User: The target is a bacterial succinoglycan biosynthesis protein.

Target sequence: MLTTTEAVAQSIVGQATVVDGDTLVVQERRIRLWGIDAPEAQQSCQGPDSKFQCGTEATWYLQGLVAGRGPATCVVKTVDRYKRLVAICQIQGRDLGAEMVRAGWALAFVRYSNDYVGDEAEARQARRGMWAGSFEAPWEWRASKRR

Starting minibinder sequence: MSPELERVLEKARKRKKLSDAEYEELRSAAREALRTGNFNGFFRAMRRLLKGDANLASEFIVAMFADFFARR

The two are predicted to dock like this:
Amino acid sequence: MLTTTEAVAQSIVGQATVVDGDTLVVQERRIRLWGIDAPEAQQSCQGPDSKFQCGTEATWYLQGLVAGRGPATCVVKTVDRYKRLVAICQIQGRDLGAEMVRAGWALAFVRYSNDYVGDEAEARQARRGMWAGSFEAPWEWRASKRR
Amino acid sequence: MSPELERVLEKARKRKKLSDAEYEELRSAAREALRTGNFNGFFRAMRRLLKGDANLASEFIVAMFADFFARR
Repeated sequence: MLTTTEAVAQSIVGQATVVDGDTLVVQERRIRLWGIDAPEAQQSCQGPDSKFQCGTEATWYLQGLVAGRGPATCVVKTVDRYKRLVAICQIQGRDLGAEMVRAGWALAFVRYSNDYVGDEAEARQARRGMWAGSFEAPWEWRASKRR
Repeated sequence: MSPELERVLEKARKRKKLSDAEYEELRSAAREALRTGNFNGFFRAMRRLLKGDANLASEFIVAMFADFFARR
């Protein structure tokens, strides 16, 4: 008799490796951070004086949040169309998505969650990260590259 | 600043042959980021002064954030 239970969203715990500003690998599983959208790796933003590589800087910030800080604990919310786990991940009690948005290196992706809208308002008001200048939202930037 | 961050700052000075002004720029940007949590100036300085040295940038990121979280 087969007992089949599709993997219910659960915790995955392990050392995180950063792929980009909203994507990690934990236990060889690709994990998309829930409810946020970070600039793409090749994306640039407009700073107060000049353009800068905001995709690279978002990646650096997430690397800083995870490097040398012990295991990430990721609670899986869902699986996306590309079979990635979409999760809320914490390290030492800090929500990585919240930290990315509060620092201005990701936007709250309200299509999926309102969890981070307050963090985004804080980052915008303080002119942190991308909010120090102007930028295309990552979803708009991706659309422009398909043309 | 933590001893690790001081070590990485000195490593950057030597490896990239930073002038005193460039070294102080990088050091000042690091202190500002640690004080405020706003990393824009530090990332700008790091990108310009480390000139694409990915390994050194990684060491800097690790040391910076270790110091940053120790303060909070």

All structures and binding effects discussed here are computed rather than measured.

How does isoleucine in place of the binder's Phe43 alter recognition of the target?

Expert: Phe43, in helix 3, rests against the target's Glu57, Trp60, Tyr61 and Trp105. With isoleucine, predicted recognition worsens sharply, so the starting design remains the template, the best so far. No reliable bound arrangement emerges. A smaller, branched side chain probably cannot replace a flat ring among these aromatic residues.

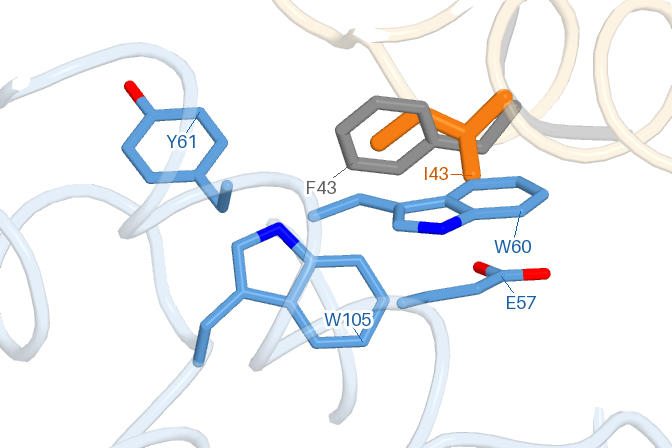
Isoleucine (orange) in place of binder Phe43 (gray), with target Glu57, Trp60, Tyr61 and Trp105 (blue). Each close-up shows one of several predicted models, with close polar atoms joined by dashes; some don't hold up in repeat predictions, and the text doesn't count them.

User: What consequence does threonine in place of the binder's Asn40 have for binding?

Expert: Asn40, in helix 3, sits against target Gly129 and hydrogen bonds to its backbone. Binding is predicted to become weaker, and the template stays. Threonine only grazes the target's Glu57, Trp105 and Gly129, and the hydrogen bond is gone, perhaps because its hydroxyl cannot reach as far as the amide.

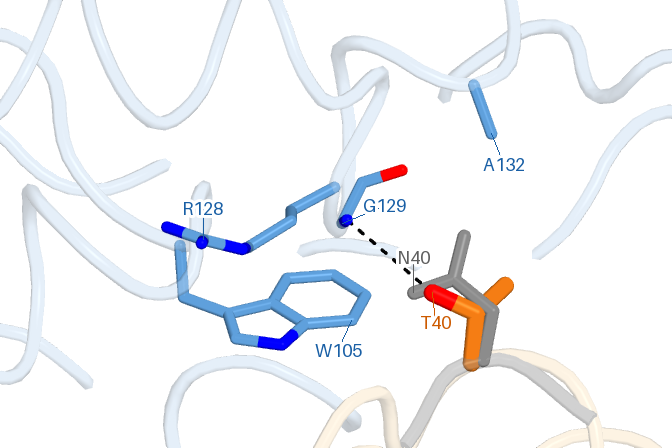
Threonine in place of binder Asn40, with target Trp105, Arg128, Gly129 and Ala132.

User: How does a binder with glutamine in place of Asn40 and isoleucine in place of Phe43 fare against the template?

Expert: Asn40 bonds to the backbone of target Gly129, while Phe43 meets the target's aromatic cluster of Trp60, Tyr61 and Trp105. The mutant is predicted to fare far worse and is dropped. It cannot be placed on the target with confidence. Isoleucine alone already has that effect, so glutamine's contribution is unknown.

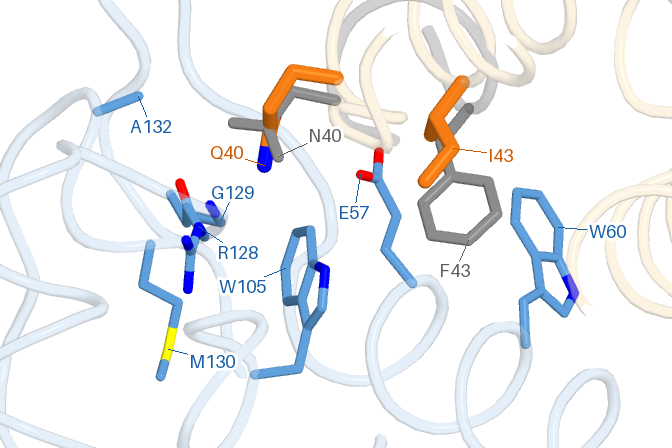
Glutamine and isoleucine in place of binder Asn40 and Phe43, with target residues including Glu57, Trp60, Trp105 and Gly129.

User: Do leucine in place of the binder's Phe43 and arginine in place of its Val62 push affinity up or down?

Expert: Phe43 lies against the target's aromatic cluster, whereas Val62, in helix 4, just brushes target Ala67. Predicted affinity goes far down, and neither change is kept. There is no dependable pose to inspect. Losing the ring may matter, as may adding a long charged side chain, but this mutant cannot separate them.

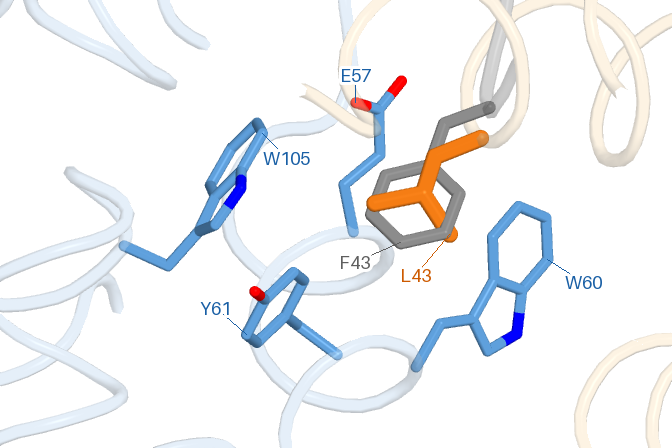
Leucine in place of binder Phe43, with target Glu57, Trp60, Tyr61 and Trp105.

User: How is recognition altered by tyrosines in place of the binder's Asn38 and Ile61?

Expert: Asn38, in a loop, lightly touches target Arg127 and Arg128. Ile61, in helix 4, leans on target Trp60 and Gln63. Modelled recognition becomes much worse, so the template stands. The mutant has no convincing docked position. Either large ring might crowd the interface, though neither can be singled out.

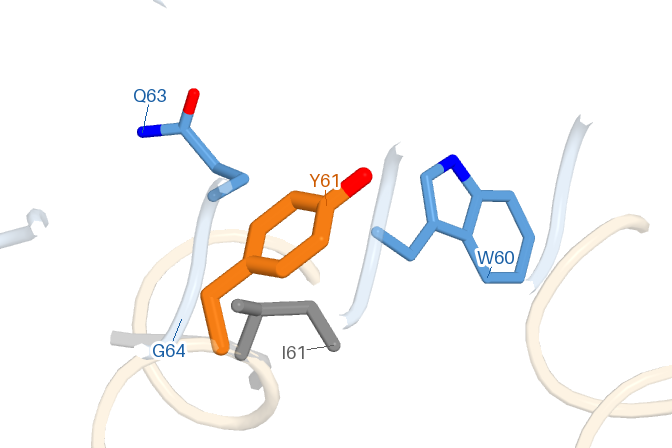
Tyrosine in place of binder Ile61, with target Trp60, Gln63 and Gly64.

User: What happens to binding with serine in place of the binder's Asn40 and tyrosine in place of its Phe43?

Expert: The original pair supplies the hydrogen bond to target Gly129 and the ring against the target's aromatic cluster. Binding is expected to become far weaker, and both changes are discarded. No trustworthy complex results. Serine may be too short for the bond, and tyrosine's hydroxyl may lack room, but their effects are entangled.

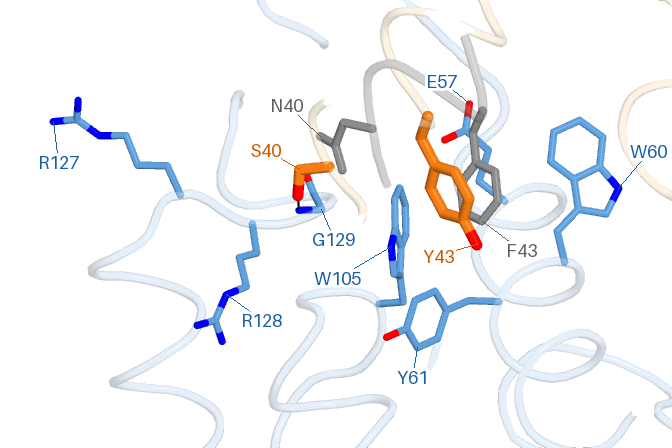
Serine and tyrosine in place of binder Asn40 and Phe43, with target residues including Trp60, Tyr61, Trp105 and Gly129.

User: How does the mutant with tyrosine in place of the binder's Phe65 compare with the template?

Expert: Phe65, in helix 4, lies across the target's Tyr61, Gly64 and Leu65. The mutant fares far worse in the predictions and is set aside. Its placement is uncertain. Having no side chain, the target's glycine probably leaves a shallow hollow that suits a plain ring, where an added hydroxyl could clash or be buried without a partner.

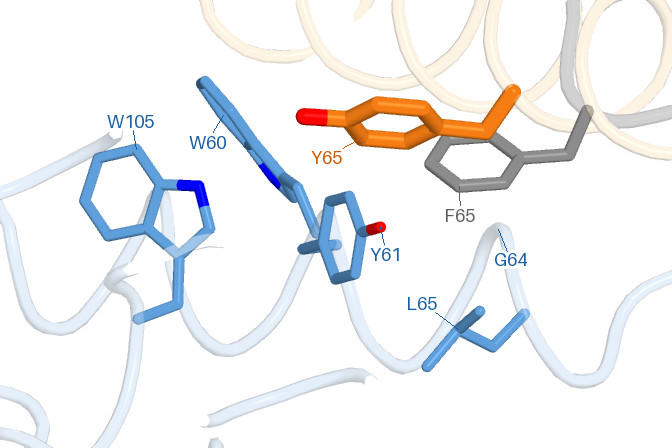
Tyrosine in place of binder Phe65, with target Trp60, Tyr61, Gly64, Leu65 and Trp105.

User: Does leucine in place of the binder's Phe68 move affinity up or down?

Expert: Phe68, in helix 4, makes only glancing contact with target Tyr61. Predicted affinity seems to move in neither direction, and the template keeps phenylalanine. Leucine touches the same residue just as lightly, suggesting that this ring contributes little to the interface.

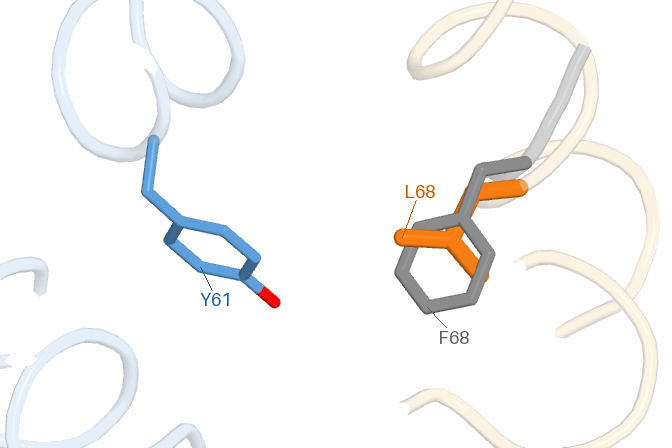
Leucine in place of binder Phe68, with target Tyr61.

User: How do aspartate in place of the binder's Ala66 and methionine in place of its Phe69 alter recognition?

Expert: Both are in helix 4. Ala66 hardly reaches target Arg69, while Phe69 presses against target Leu65, Arg69 and Arg94. Predicted recognition improves, and this mutant becomes the template.

Binder Asp66 forms a salt bridge with target Arg69, while binder Met69 retains packing only against target Arg94. Elsewhere, binder Arg72 gains a salt bridge with target Glu99 but also approaches the like charge of target Arg94. The new charge pairs plausibly outweigh the lost packing, although neither change can be credited alone.

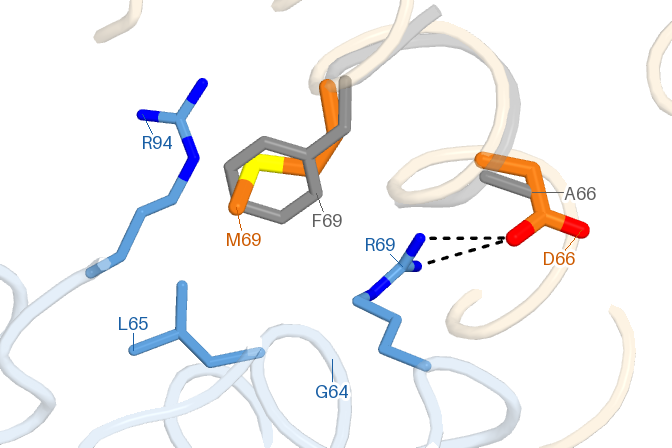
Aspartate and methionine in place of binder Ala66 and Phe69, with target Gly64, Leu65, Arg69 and Arg94.

User: What does alanine in place of the binder's Phe65 do to binding?

Expert: In this template, Phe65 covers target Tyr61, Gly64 and Leu65 and makes a backbone hydrogen bond to target Arg69. Computed binding becomes far weaker, so phenylalanine stays. The mutant finds no clear position on the target. Alanine has the same backbone groups, so the likely cause is that a methyl group leaves the nonpolar patch uncovered.

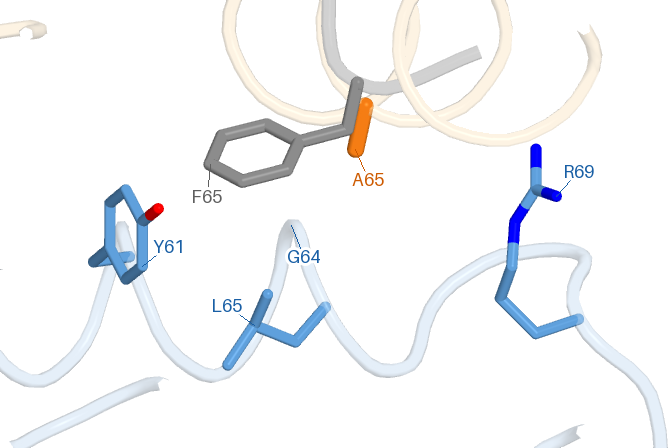
Alanine in place of binder Phe65, with target Tyr61, Gly64, Leu65 and Arg69.

User: How does a binder with aspartate in place of Asn38 and proline in place of Val62 fare?

Expert: Asn38 now rests on target Arg128, and Val62 skims target Ala67 and Arg69. The mutant is predicted to fare much worse than the template and is not kept. No credible bound structure emerges. Proline lacks the backbone hydrogen a helix needs and may distort helix 4, but an effect of aspartate cannot be excluded.

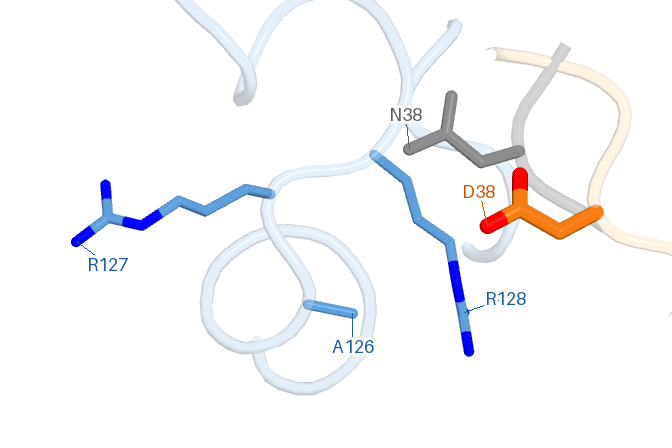
Aspartate in place of binder Asn38, with target Ala126, Arg127 and Arg128.

User: Which way does leucine in place of the binder's Met69 push affinity?

Expert: Met69, late in helix 4, lies against target Arg94. Predicted affinity goes up, and leucine joins Asp66 in the template. It contacts the target's Leu65 and Arg69 as well as Arg94. Binder Phe65 loses its backbone hydrogen bond to target Arg69, while binder Arg72 is no longer close to target Arg94. Branched and less flexible than methionine, leucine may fit better against the nonpolar stems of the target's arginines, and reduced repulsion could also help.

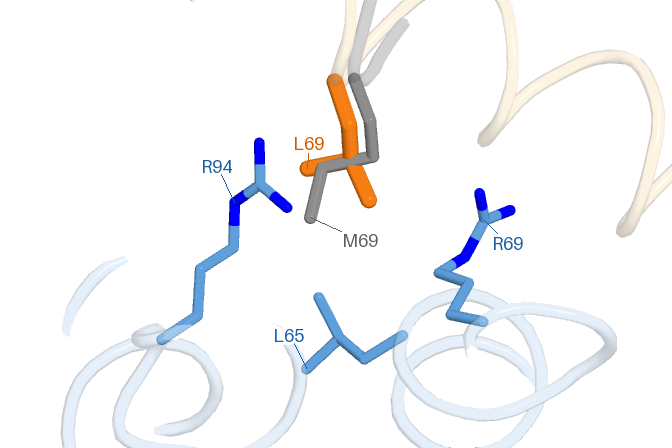
Leucine in place of binder Met69, with target Leu65, Arg69 and Arg94.

User: How does lysine in place of the binder's Arg13 affect recognition?

Expert: Arg13, in helix 1, has no lasting contact with the target. Predicted recognition is essentially unchanged, and the template retains arginine. Lysine makes no regular contact either, so exchanging positive residues away from the interface probably matters little.

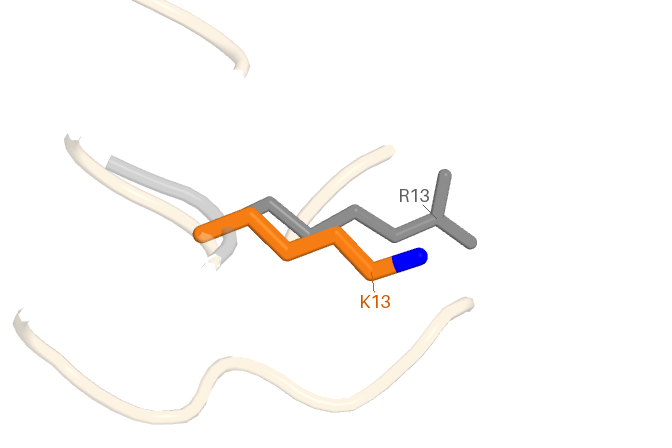
Lysine in place of binder Arg13, with no target residue near enough to draw.

User: What consequence does isoleucine in place of the binder's Ala57 have for binding?

Expert: Ala57, in helix 4, does not consistently touch the target. Binding is predicted to become stronger, and the change enters the template. Isoleucine reaches target Trp60, which the binder's Phe43, Met46 and Ile61 also contact. The larger nonpolar side chain probably buries more of that broad ring, extending an existing hydrophobic patch.

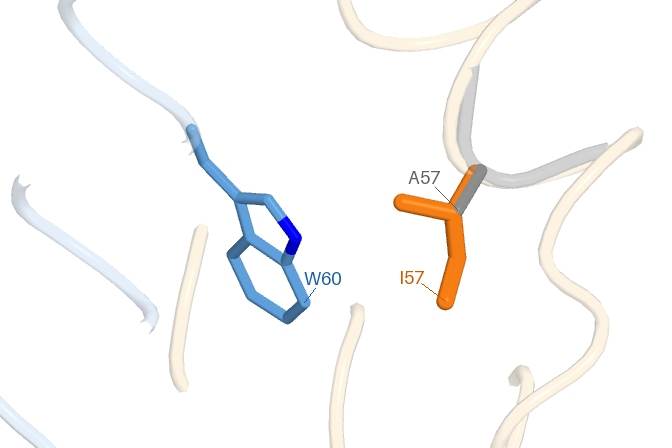
Isoleucine in place of binder Ala57, with target Trp60.

User: On this template, how does the mutant with tyrosine in place of the binder's Phe65 fare?

Expert: Phe65 still spans target Tyr61, Gly64 and Leu65. The mutant is again predicted to fare far worse and is rejected. The binder shifts, and tyrosine keeps only target Tyr61 of those partners. Packing is also lost between binder Asn38 and target Arg128, and between binder Leu69 and target Arg69. The hydroxyl apparently cannot fit without displacing the binder, even with the gains made elsewhere.

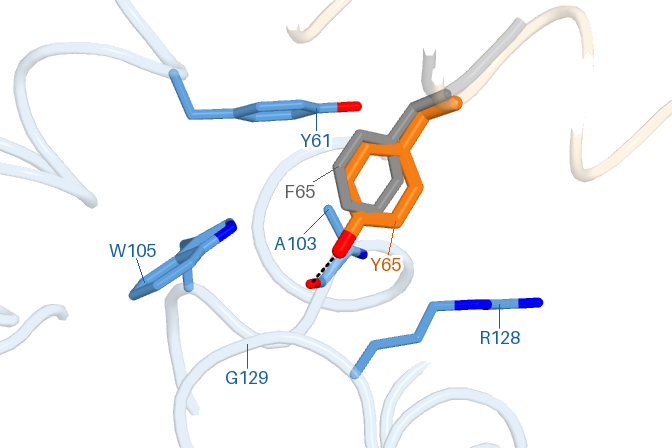
Tyrosine in place of binder Phe65, with the template overlaid on the mutant and target Tyr61, Ala103, Trp105, Arg128 and Gly129 drawn.

User: Does glutamine in place of the binder's Arg72 raise or lower affinity?

Expert: Arg72, at the chain's end, forms a salt bridge with target Glu99 but sits near the positive target Arg102. Expected affinity stays about level, so the template is unchanged. Glutamine merely brushes target Arg94. Removing an attraction and a repulsion together may roughly cancel out.

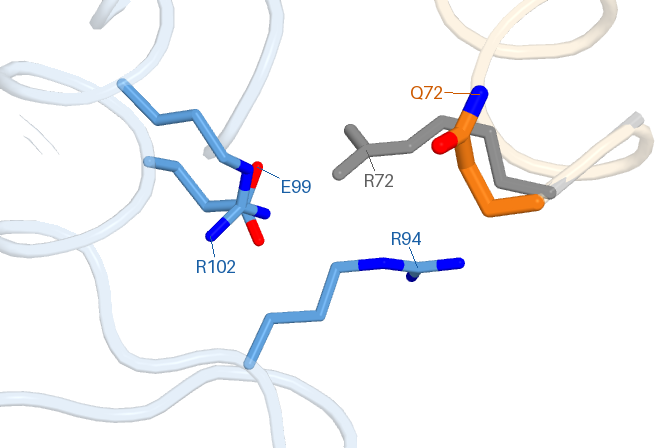
Glutamine in place of binder Arg72, with target Arg94, Glu99 and Arg102.

User: How does leucine in place of the binder's Phe43, on its own, alter recognition?

Expert: Phe43 still contacts target Glu57, Trp60, Tyr61 and Trp105. Modelled recognition worsens, and phenylalanine is retained. Leucine keeps the other partners but loses target Tyr61, suggesting that it supplies nonpolar bulk without the ring's reach. The drop is milder than when it accompanies arginine at binder position 62, but the templates differ too.

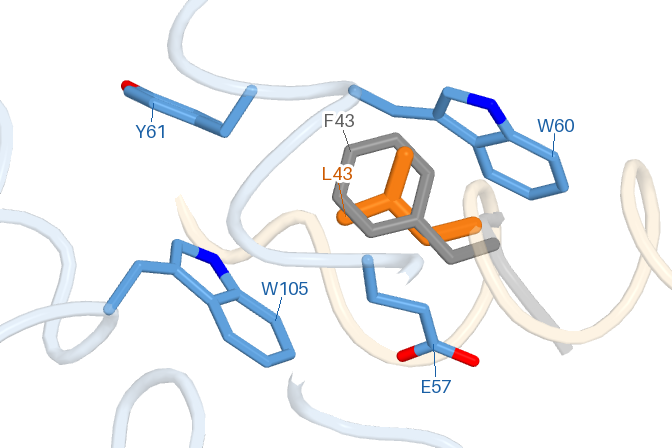
Leucine in place of binder Phe43, with target Glu57, Trp60, Tyr61 and Trp105.

User: What effect does asparagine in place of the binder's Phe65 have on binding?

Expert: Phe65 sits over the target helix at Tyr61, Gly64 and Leu65. Predicted binding becomes far weaker, and the template stands. The mutant's pose is too uncertain to assign contacts. A small polar amide probably cannot cover this patch, consistent with alanine and tyrosine in suggesting that both shape and nonpolar character matter.

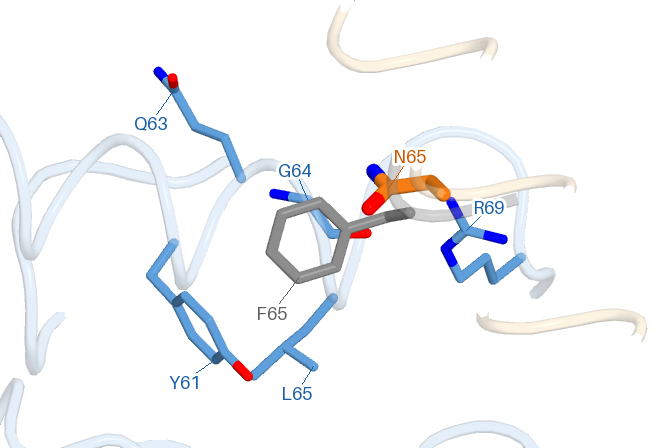
Asparagine in place of binder Phe65, with the mutant overlaid on the template and target Tyr61, Gln63, Gly64, Leu65 and Arg69 drawn.

User: Which design is best overall?

Expert: It carries isoleucine in place of Ala57, aspartate in place of Ala66 and leucine in place of Phe69. It is predicted to bind far better than the starting design, with a confidently modelled interface.

Its sequence is: MSPELERVLEKARKRKKLSDAEYEELRSAAREALRTGNFNGFFRAMRRLLKGDANLISEFIVAMFDDFLARR

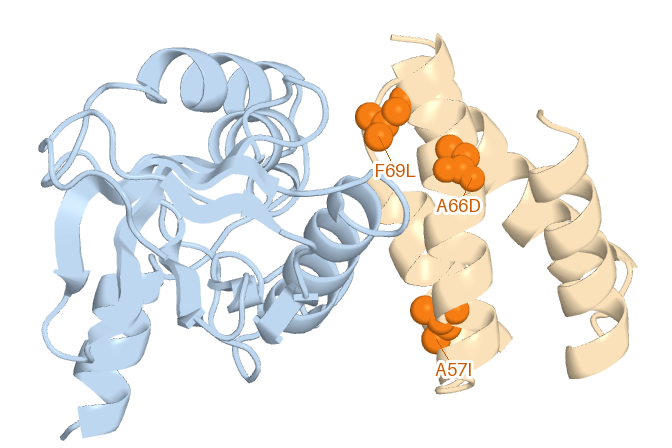
The final complex, with the target pale blue, the binder pale orange and side chains that differ from the start as orange spheres.

User: What does this target want from a binder?

Expert: The predictions favor two phenylalanine anchors on the binder: Phe43 against the target's Glu57, Trp60, Tyr61 and Trp105, and Phe65 over the target's Tyr61, Gly64 and Leu65. Nonpolar side chains surround them, with binder Phe39 on target Tyr61 and binder Met46, Ile57 and Ile61 on target Trp60. Of these supporting residues, only Ile57 has its benefit isolated. At binder position 69, leucine is favored over methionine beside target Arg69 and Arg94.

Around that core, the favored design matches polar groups. Binder Asn38 and Asn40 hydrogen bond to the target backbone at Arg127 and Gly129, while binder Arg47 and Asp66 form salt bridges with target Glu57 and Arg69, respectively. Only Asn40 among them is tested alone. Binder positions 13, 68 and 72 tolerate the changes tried.

The predictions argue against shrinking either anchor, adding polarity at binder position 65, or replacing binder Asn40 with threonine. Less certainly, because they come in paired changes, they discourage giving the binder tyrosine at 38, 43 or 61, or arginine or proline at 62.